# A minibinder against MBCUR_12920: review of the interface

## The starting design and its site

The starting design is a 67-residue minibinder that lies edge-on against a short strand of the archaeal protein MBCUR_12920. All structures here are computer models of the complex, and every binding outcome is predicted from them, not measured.

Target: MISENQGKYLIGIARKSIIEYLEFRKITSIPPEVSEELLENLGVFVTLNKNNQLRGCIGYIEASNPLIELTIQSAIMAATNDSRFENVTIEELDEIDIEITILTRPKLIKVLESNEYLDKIKIGVDGLIVEKGFNKGVLLPQVPVENNWDVREFLEYTCLKAGLPTSAWLGLDTLIYSFQGQIIKE

Starting design: RRRYDIDDVEDEPRVSFSRFGGDRYAVIRFRRDGEPRAYVINLDDLPDEDEIEVNVNGRPIIIDIPR

Predicted starting complex, target first:
């Protein structure tokens, strides 16, 4: 996916973006030369941690814009537009650790019978999107690991996240997508 | 017209146009040191230009800005 050097580069861009926004209300421009992979339309989350606790986390699951642009936007929003938290101040930035999670493009899991999901979903590897009508829910790959869930539990809780019954994944009219994530920590 | 230089290019550069964040961009894709790279030019920063010149290893490529 993204190399170690490309990951360090994105972390630096995220931090620069927050600084420029907090100090000058300026949105960082895409640099004139980048690794081509950073222009791919990939989902991304920027997570800000302070003292090993969540301070902000904003991102995009599905992307119609380049990864580097969404990293800039998500960094600024994680710092200033996460309603769970007050805005980050420039003074506290030295205490903040930035983590970036890069997502693969979601792919529909094609099945003839719902039992096939149990063999096609890998705990610790796949994130899930469940969608039915206007109901949509997402769980990241680390969630079932952190909760010691098996695949069935992962499906059930993703349905709940979408506002659906736990049994919704058994229905043929429920769409289930998988994706993967690469975590980059500074 | 504005001029840009890209050196040490190892392949035939590929030019395309894209929109990011509401702005129009010229994207020049190439390889350097065995790695895929992209040079990105914001065309909306050039409101009075009809074309740009990109020199790749000293060879000029004239790119017409689309309307």
């Amino acid at each position: 996916m993204i190399s170690e050097n490309q990951g360090k580069y994105l972390i630096g861009i995220a931090r620069k973006s927050i600084i420029e926004y907090l100090e000058f209300r300026k949105i960082t421009s895409i640099p004139p030369e980048v690794s081509e992979e950073l222009l791919e339309n990939l989902g991304v989350f920027v997570t800000l941690n302070k003292n090993n606790q969540l301070r902000g986390c904003i991102g995009y699951i599905e992307a119609s814009n380049p990864l580097i642009e969404l990293t800039i936007q998500s960094a600024i929003m994680a710092a200033t537009n996460d309603s769970r938290f007050e805005n980050v101040t420039i003074e506290e930035l030295d205490e903040i650790d930035i983590e970036i999670t890069i997502l693969t493009r979601p792919k529909l899991i094609k099945v003839l019978e719902s039992n096939e999901y149990l063999d096609k979903i890998k705990i610790g590897v796949d994130g899930l999107i469940v969608e039915k009508g206007f109901n949509k829910g997402v769980l990241l790959p680390q969630v079932p690991v952190e909760n010691n869930w098996d695949v069935r539990e992962f499906l059930e809780y993703t349905c709940l996240k979408a506002g659906l019954p736990t049994s919704a994944w058994l229905g043929l009219d429920t769409l289930i997508y998988s994706f993967q994530g690469q975590i980059i920590k500074e | 017209r504005r001029r840009y230089d890209i050196d040490d290019v190892e392949d035939e550069p590929r030019v395309s146009f894209s929109r990011f964040g509401g702005d129009r961009y010229a994207v020049i894709r190439f390889r350097r040191d065995g790695e895929p790279r992209a040079y990105v030019i914001n065309l909306d920063d050039l409101p009075d230009e009809d074309e740009i010149e990109v020199n790749v290893n000293g060879r000029p490529i004239i790119i017409d800005i689309p309307r």

The binder's strand 4 pairs with the target, with backbone hydrogen bonds from its P36, A38 and V40 to target E36, V34 and P32, respectively. Binder R32 and R37 form salt bridges with target E33, and binder R29 with target E36. Binder A38 and V40 rest against target L39. To one side, binder F20 lies on target I30 and P66, while the backbone of binder G21 hydrogen-bonds to target E69.

## The paired strands and their flanks

Predicted binding strength for the P36R mutant is higher than for the starting design. On strand 4, the arginine keeps the proline's backbone hydrogen bond and packing with target E36 and adds a salt bridge to it. Binder R14 also gains a salt bridge to that glutamate, so better charge pairing is the likely cause. P36R is carried forward in the working design.

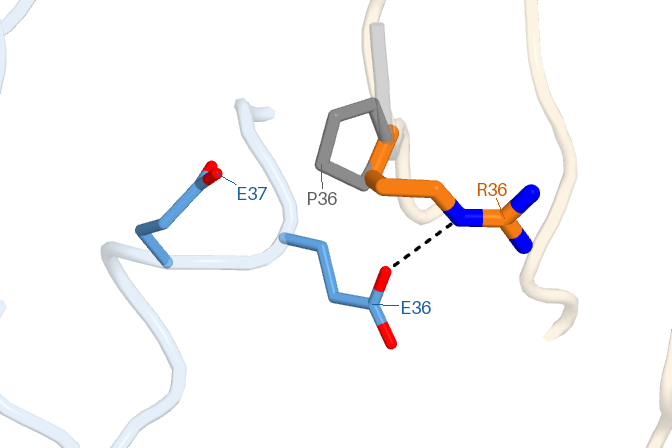
P36R beside target E36 and E37, with the old side chain in gray, the new one in orange and target residues in blue. Only one of the repeated predictions is pictured each time, with dashes for its possible hydrogen bonds; the discussion ignores those that don't recur across predictions.

The modelled affinity conferred by F20Y, R36Q and V40A trails far behind that of the working design. The mutant has no reliable placement, so its contacts are unknown. The replacements put a hydroxyl on the strand 2 ring beside target I30 and P66, remove a charge facing target E36, and shrink the side chain against target L39. Any of these could contribute.

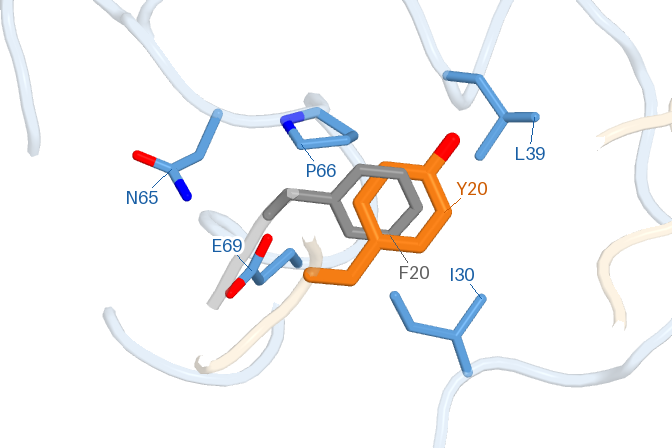
F20Y with target I30, L39, N65, P66 and E69.

With R29K, R37A and Y39F, the binder is predicted to hold the target far less firmly. On strand 3, K29 preserves the packing and salt bridge with target E36. On strand 4, A37 gives up the arginine's salt bridge to target E33, hydrogen bond to S35 and close packing, while F39 stays on target P32 but leaves E33. Position 37 loses the most and is the main suspect, though it is not isolated here.

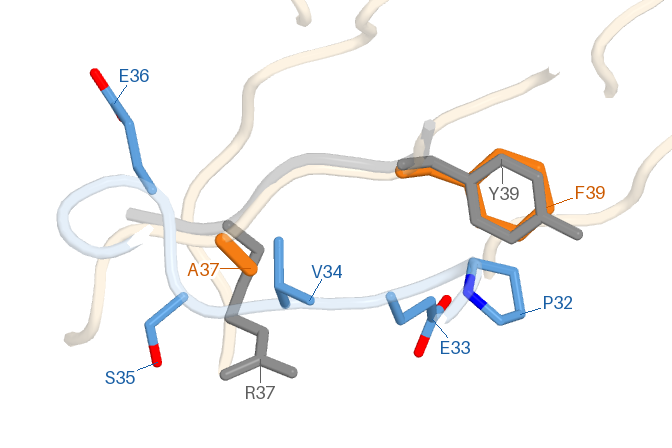
R37A and Y39F along target P32 to E36.

Carrying R14H, Y25S and R32L, the binder is expected to bind much less readily. Position 14, on strand 2, loses its salt bridge to target E36, and position 32, on strand 3, loses its bridge to target E33. Binder Y25 only grazes target I30, and serine makes no lasting contact. Binder R37 also lets go of target V34 and S35, which suggests that the surrounding arginines help seat strand 4.

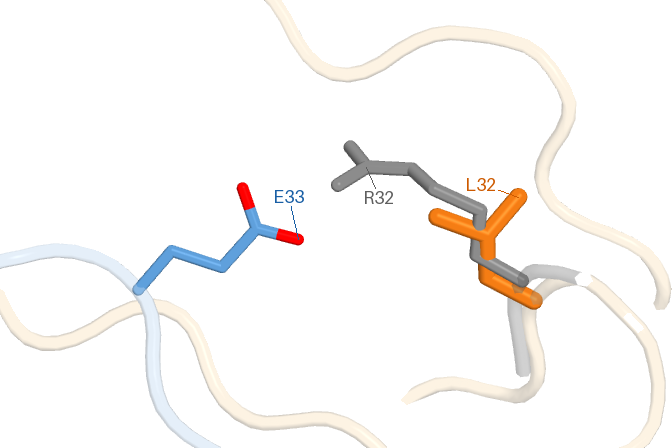
R32L beside target E33.

In the model, A38F hurts binding severely. The alanine sits in the middle of strand 4, with its backbone bonded to target V34, and the phenylalanine mutant finds no dependable binding position. There is probably no room for a ring where the two chains come so close.

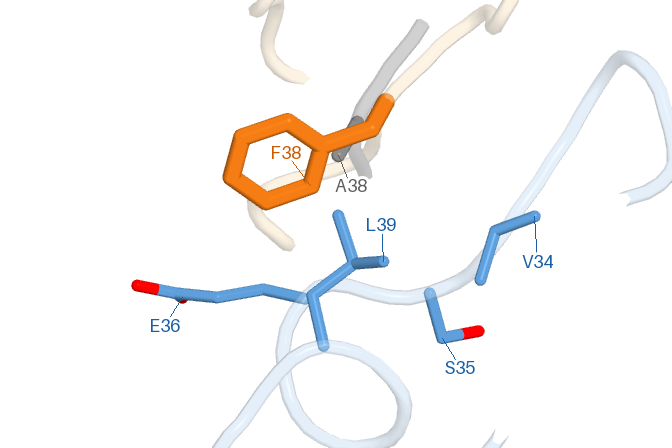
A38F with target V34, S35, E36 and L39.

## Side chains facing target E33 to E36

If R29V, F30L and R36K are introduced, the prediction is a large impairment of binding. In the working design both arginines pair with target E36, and F30, on strand 3, leans on target E33. Valine cannot make a salt bridge, though lysine in principle can. The mutant complex is too uncertain to show which change matters.

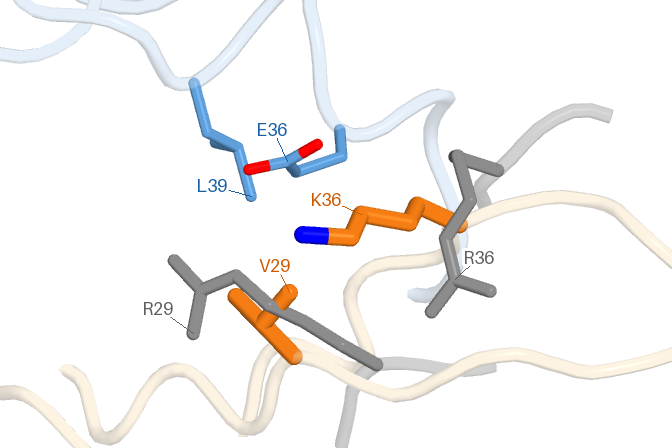
R36K and R29V near target E36 and L39.

Computed binding strength for the R29N mutant is lower than for the working design. Asparagine still hydrogen-bonds to target E36, but the arginine's salt bridge and packing are gone. A short neutral partner appears to serve this glutamate less well than a long positive one.

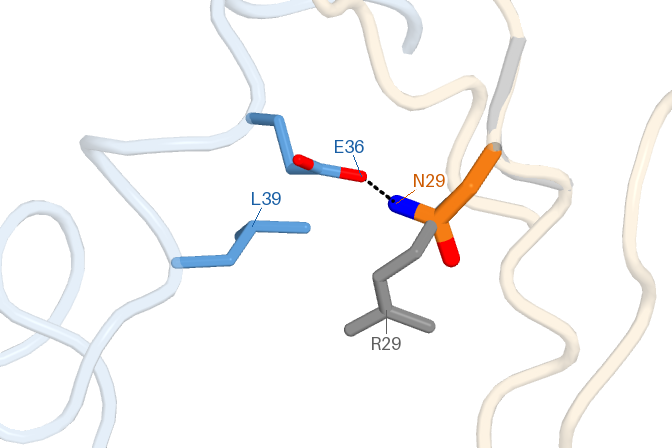
R29N with target E36 and L39.

The predicted affinity conferred by R37T trails that of the working design. The arginine lies along target E33, V34 and S35, with a salt bridge to E33 and a hydrogen bond to S35, whereas threonine only brushes target V34 and E36. Elsewhere, binder R14 loses its bridge to target E36, and contact with target L39 passes from binder V40 to F20. Both reach and charge seem to count at position 37.

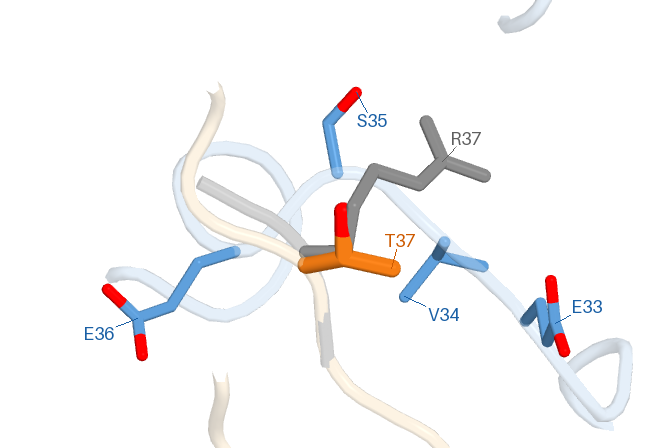
R37T opposite target E33, V34, S35 and E36.

With R37Y and V40F, the modelled binder holds the target much less firmly. Tyrosine skims the target strand without recovering the arginine's polar bonds. F40 reaches target I30, V34 and L39 but loses the backbone hydrogen bond to target P32. The binder shifts, and its R14 parts from target E36. The ring may be gaining hydrophobic contact at the expense of strand pairing.

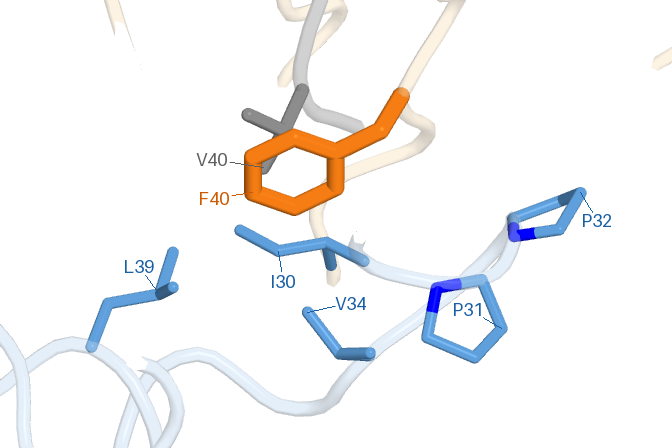
V40F among target I30, P31, P32, V34 and L39.

Given G21R, R36E and R37W, the binder is predicted to bind far less readily. No trustworthy arrangement of the chains emerges, so the explanation rests on chemistry alone. R36E turns an attraction to target E36 into a likely repulsion, R37W removes a charged partner of target E33, and G21R adds bulk to the loop that bonds to target E69.

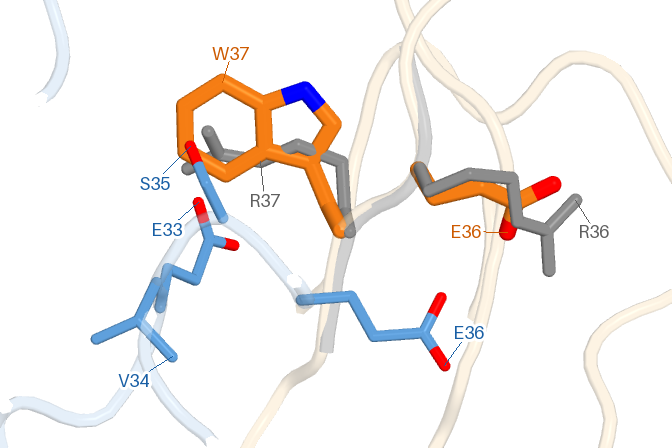
The binder replacements R37W and R36E, with target E33 to E36.

## Strand 4 near target P32 and L39

Evaluated together, R37L, A38G and V40I hurt predicted binding. G38 keeps the backbone bond to target V34, and I40, like valine, bonds to target P32 and touches L39. Binder F20 gains contact with target N65. L37, however, makes only glancing contact in place of the arginine's salt bridge and hydrogen bond. In light of R37T, that loss is the likeliest cause.

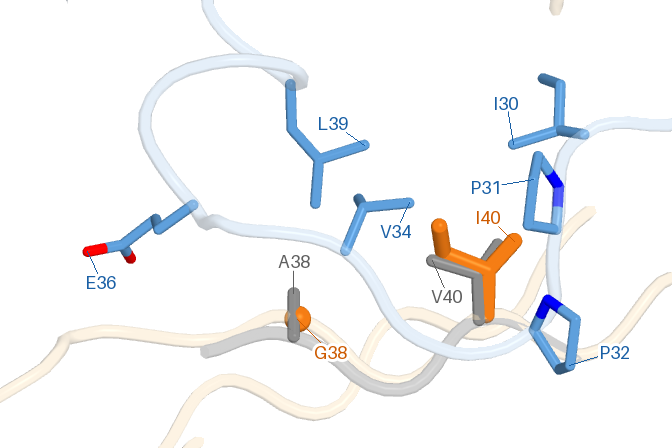
V40I and A38G with target I30, P32, V34, E36 and L39.

If R32F and Y39R are introduced, the computed verdict is much weaker binding. F32 has no stable contact to replace the salt bridge with target E33. R39 trades the tyrosine's packing against target P32 and E33 for its own bridge to E33, and binder V40 gains contact with target I30 and P32. These gains apparently cannot make up for what is removed.

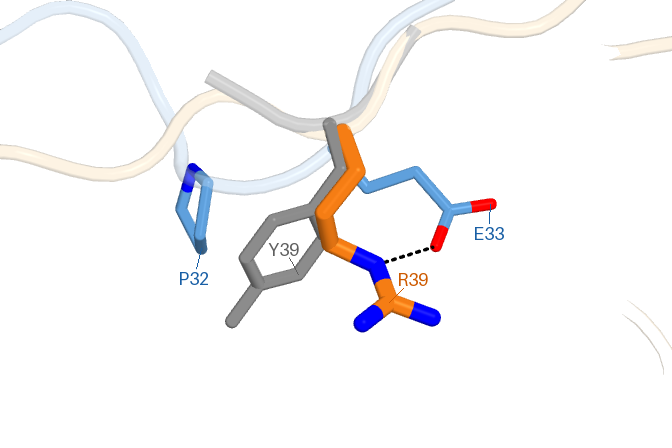
Y39R beside target P32 and E33.

Predicted binding strength for the mutant with R29F and R37Y is far lower than for the working design. The model cannot settle on a bound position. Uncharged rings replace arginines that pair with target E36 and E33, and a penalty for losing those pairs would agree with the single replacements at both positions.

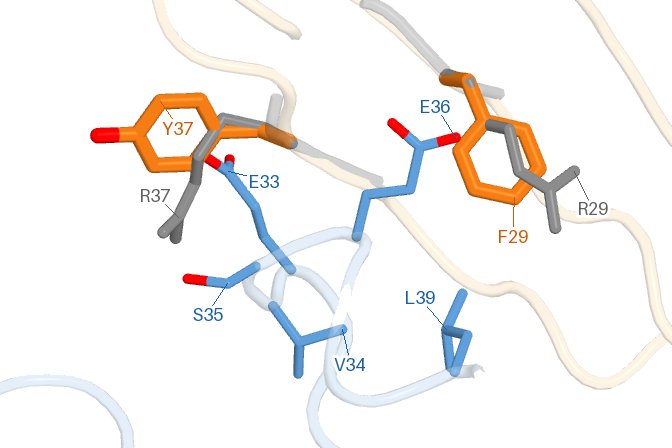
R37Y and R29F laid onto the working design's pose, with target E33 to E36 and L39.

The modelled affinity conferred by Y39R and V40L exceeds that of the working design. L40 retains the backbone bond to target P32 and the contact with L39, and it also packs against target I30 and P32. R39 only grazes target P32 and E33, where the tyrosine lies close. The contacts point to leucine filling the hydrophobic patch better, but neither replacement is tested alone. Both join P36R in the working design.

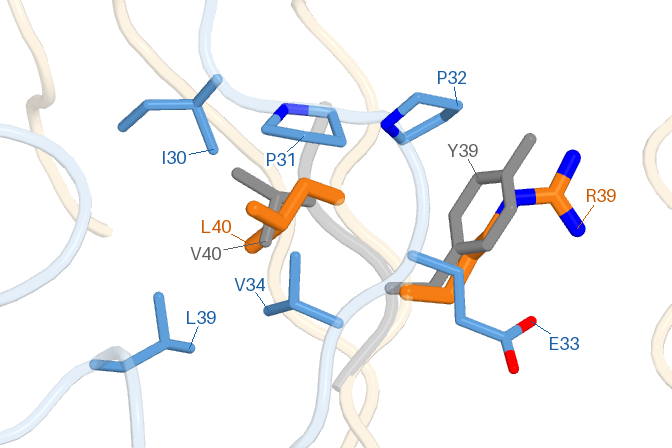
V40L and Y39R with target I30 to V34 and L39.

## The loop after strand 2 and the partners of target E33

With G21A, R32F and R39E, the binder is expected to hold the target far less firmly than the updated working design does. Its placement is too doubtful for contacts to be read. Removing the salt bridge from binder R32 while putting an acid near target E33 plausibly spoils the charge match. The effect of alanine in the loop by target E69 cannot be separated out.

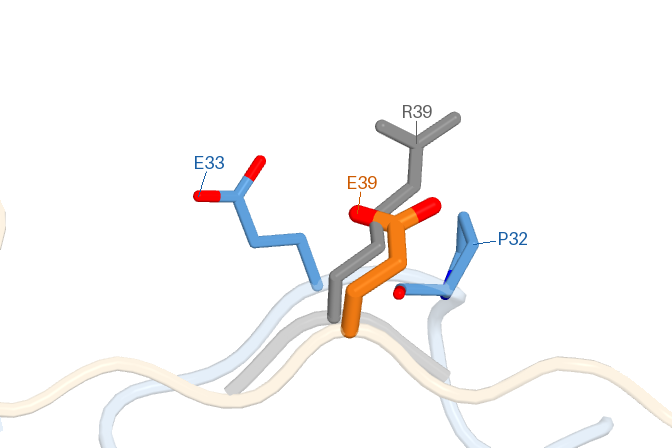
R39E beside target P32 and E33.

Bearing D11N, F20L and G21Q, the binder is predicted to bind more readily. Q21 keeps the glycine's backbone hydrogen bond to target E69, adds hydrogen bonds to the backbone of target T28 and I30, and lies against target S29, I30 and E69. L20 covers target I30 and P66 as phenylalanine does, and loop position 11 has no persistent contact in either form. The glutamine amide, well suited to exposed backbone, is the probable source of the gain, although no mutant isolates it. All three replacements are kept.

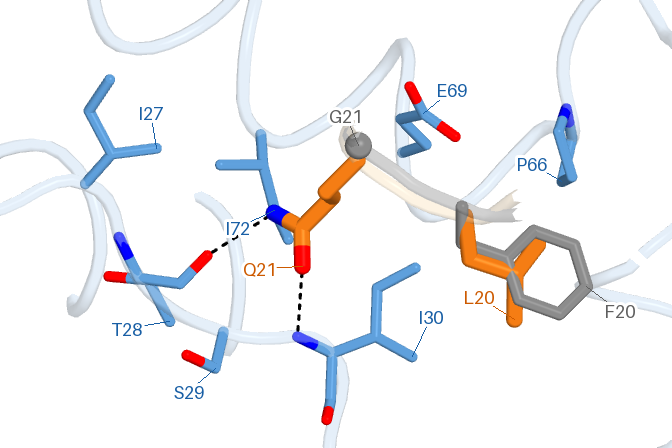
G21Q and F20L with target I27 to I30, P66, E69 and I72.

## The whole interface

The best design carries D11N, F20L, G21Q, P36R, Y39R and V40L. It is predicted to bind far better than the starting design, and its interface is modelled with confidence. In this complex, binder R36 makes its salt bridge with target E37, and binder R39 makes one with target E33.

Final design: RRRYDIDDVENEPRVSFSRLQGDRYAVIRFRRDGERRARLINLDDLPDEDEIEVNVNGRPIIIDIPR

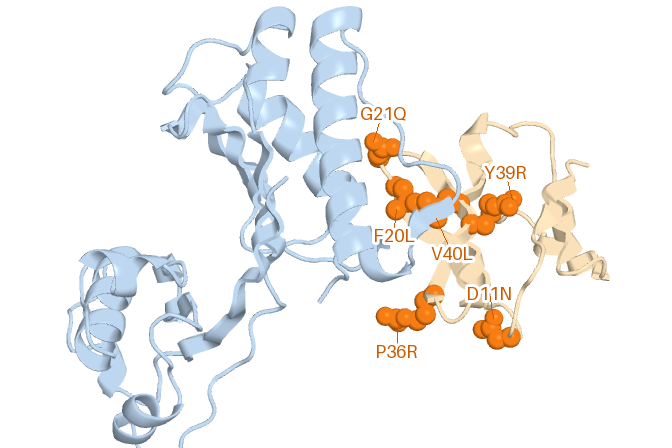
The final complex, with the target in pale blue, the binder in pale orange and side chains that differ from the start as orange spheres.

The predictions favor a binder strand whose positions 36, 38 and 40 pair with the backbone of target E36, V34 and P32, surrounded by long positive side chains. Arginines at binder 14, 29, 32, 36 and 37 meet target E33, E36 and E37, with single replacements supporting those at 29, 36 and 37. Arginine also fits at binder 39, though it does not appear to stand in for R32.

They also favor a small residue such as alanine at binder 38, leucine at 40 against target I30, P32 and L39, a hydrophobic residue at 20 against target I30 and P66, and glutamine at 21 to reach the target's loop backbone. The evidence for 20, 21 and 40 comes only from combined replacements. The predictions argue against neutral substitutes for the key arginines and against a ring at 38, and, less certainly, against a ring at 40 or acids facing the target's glutamates.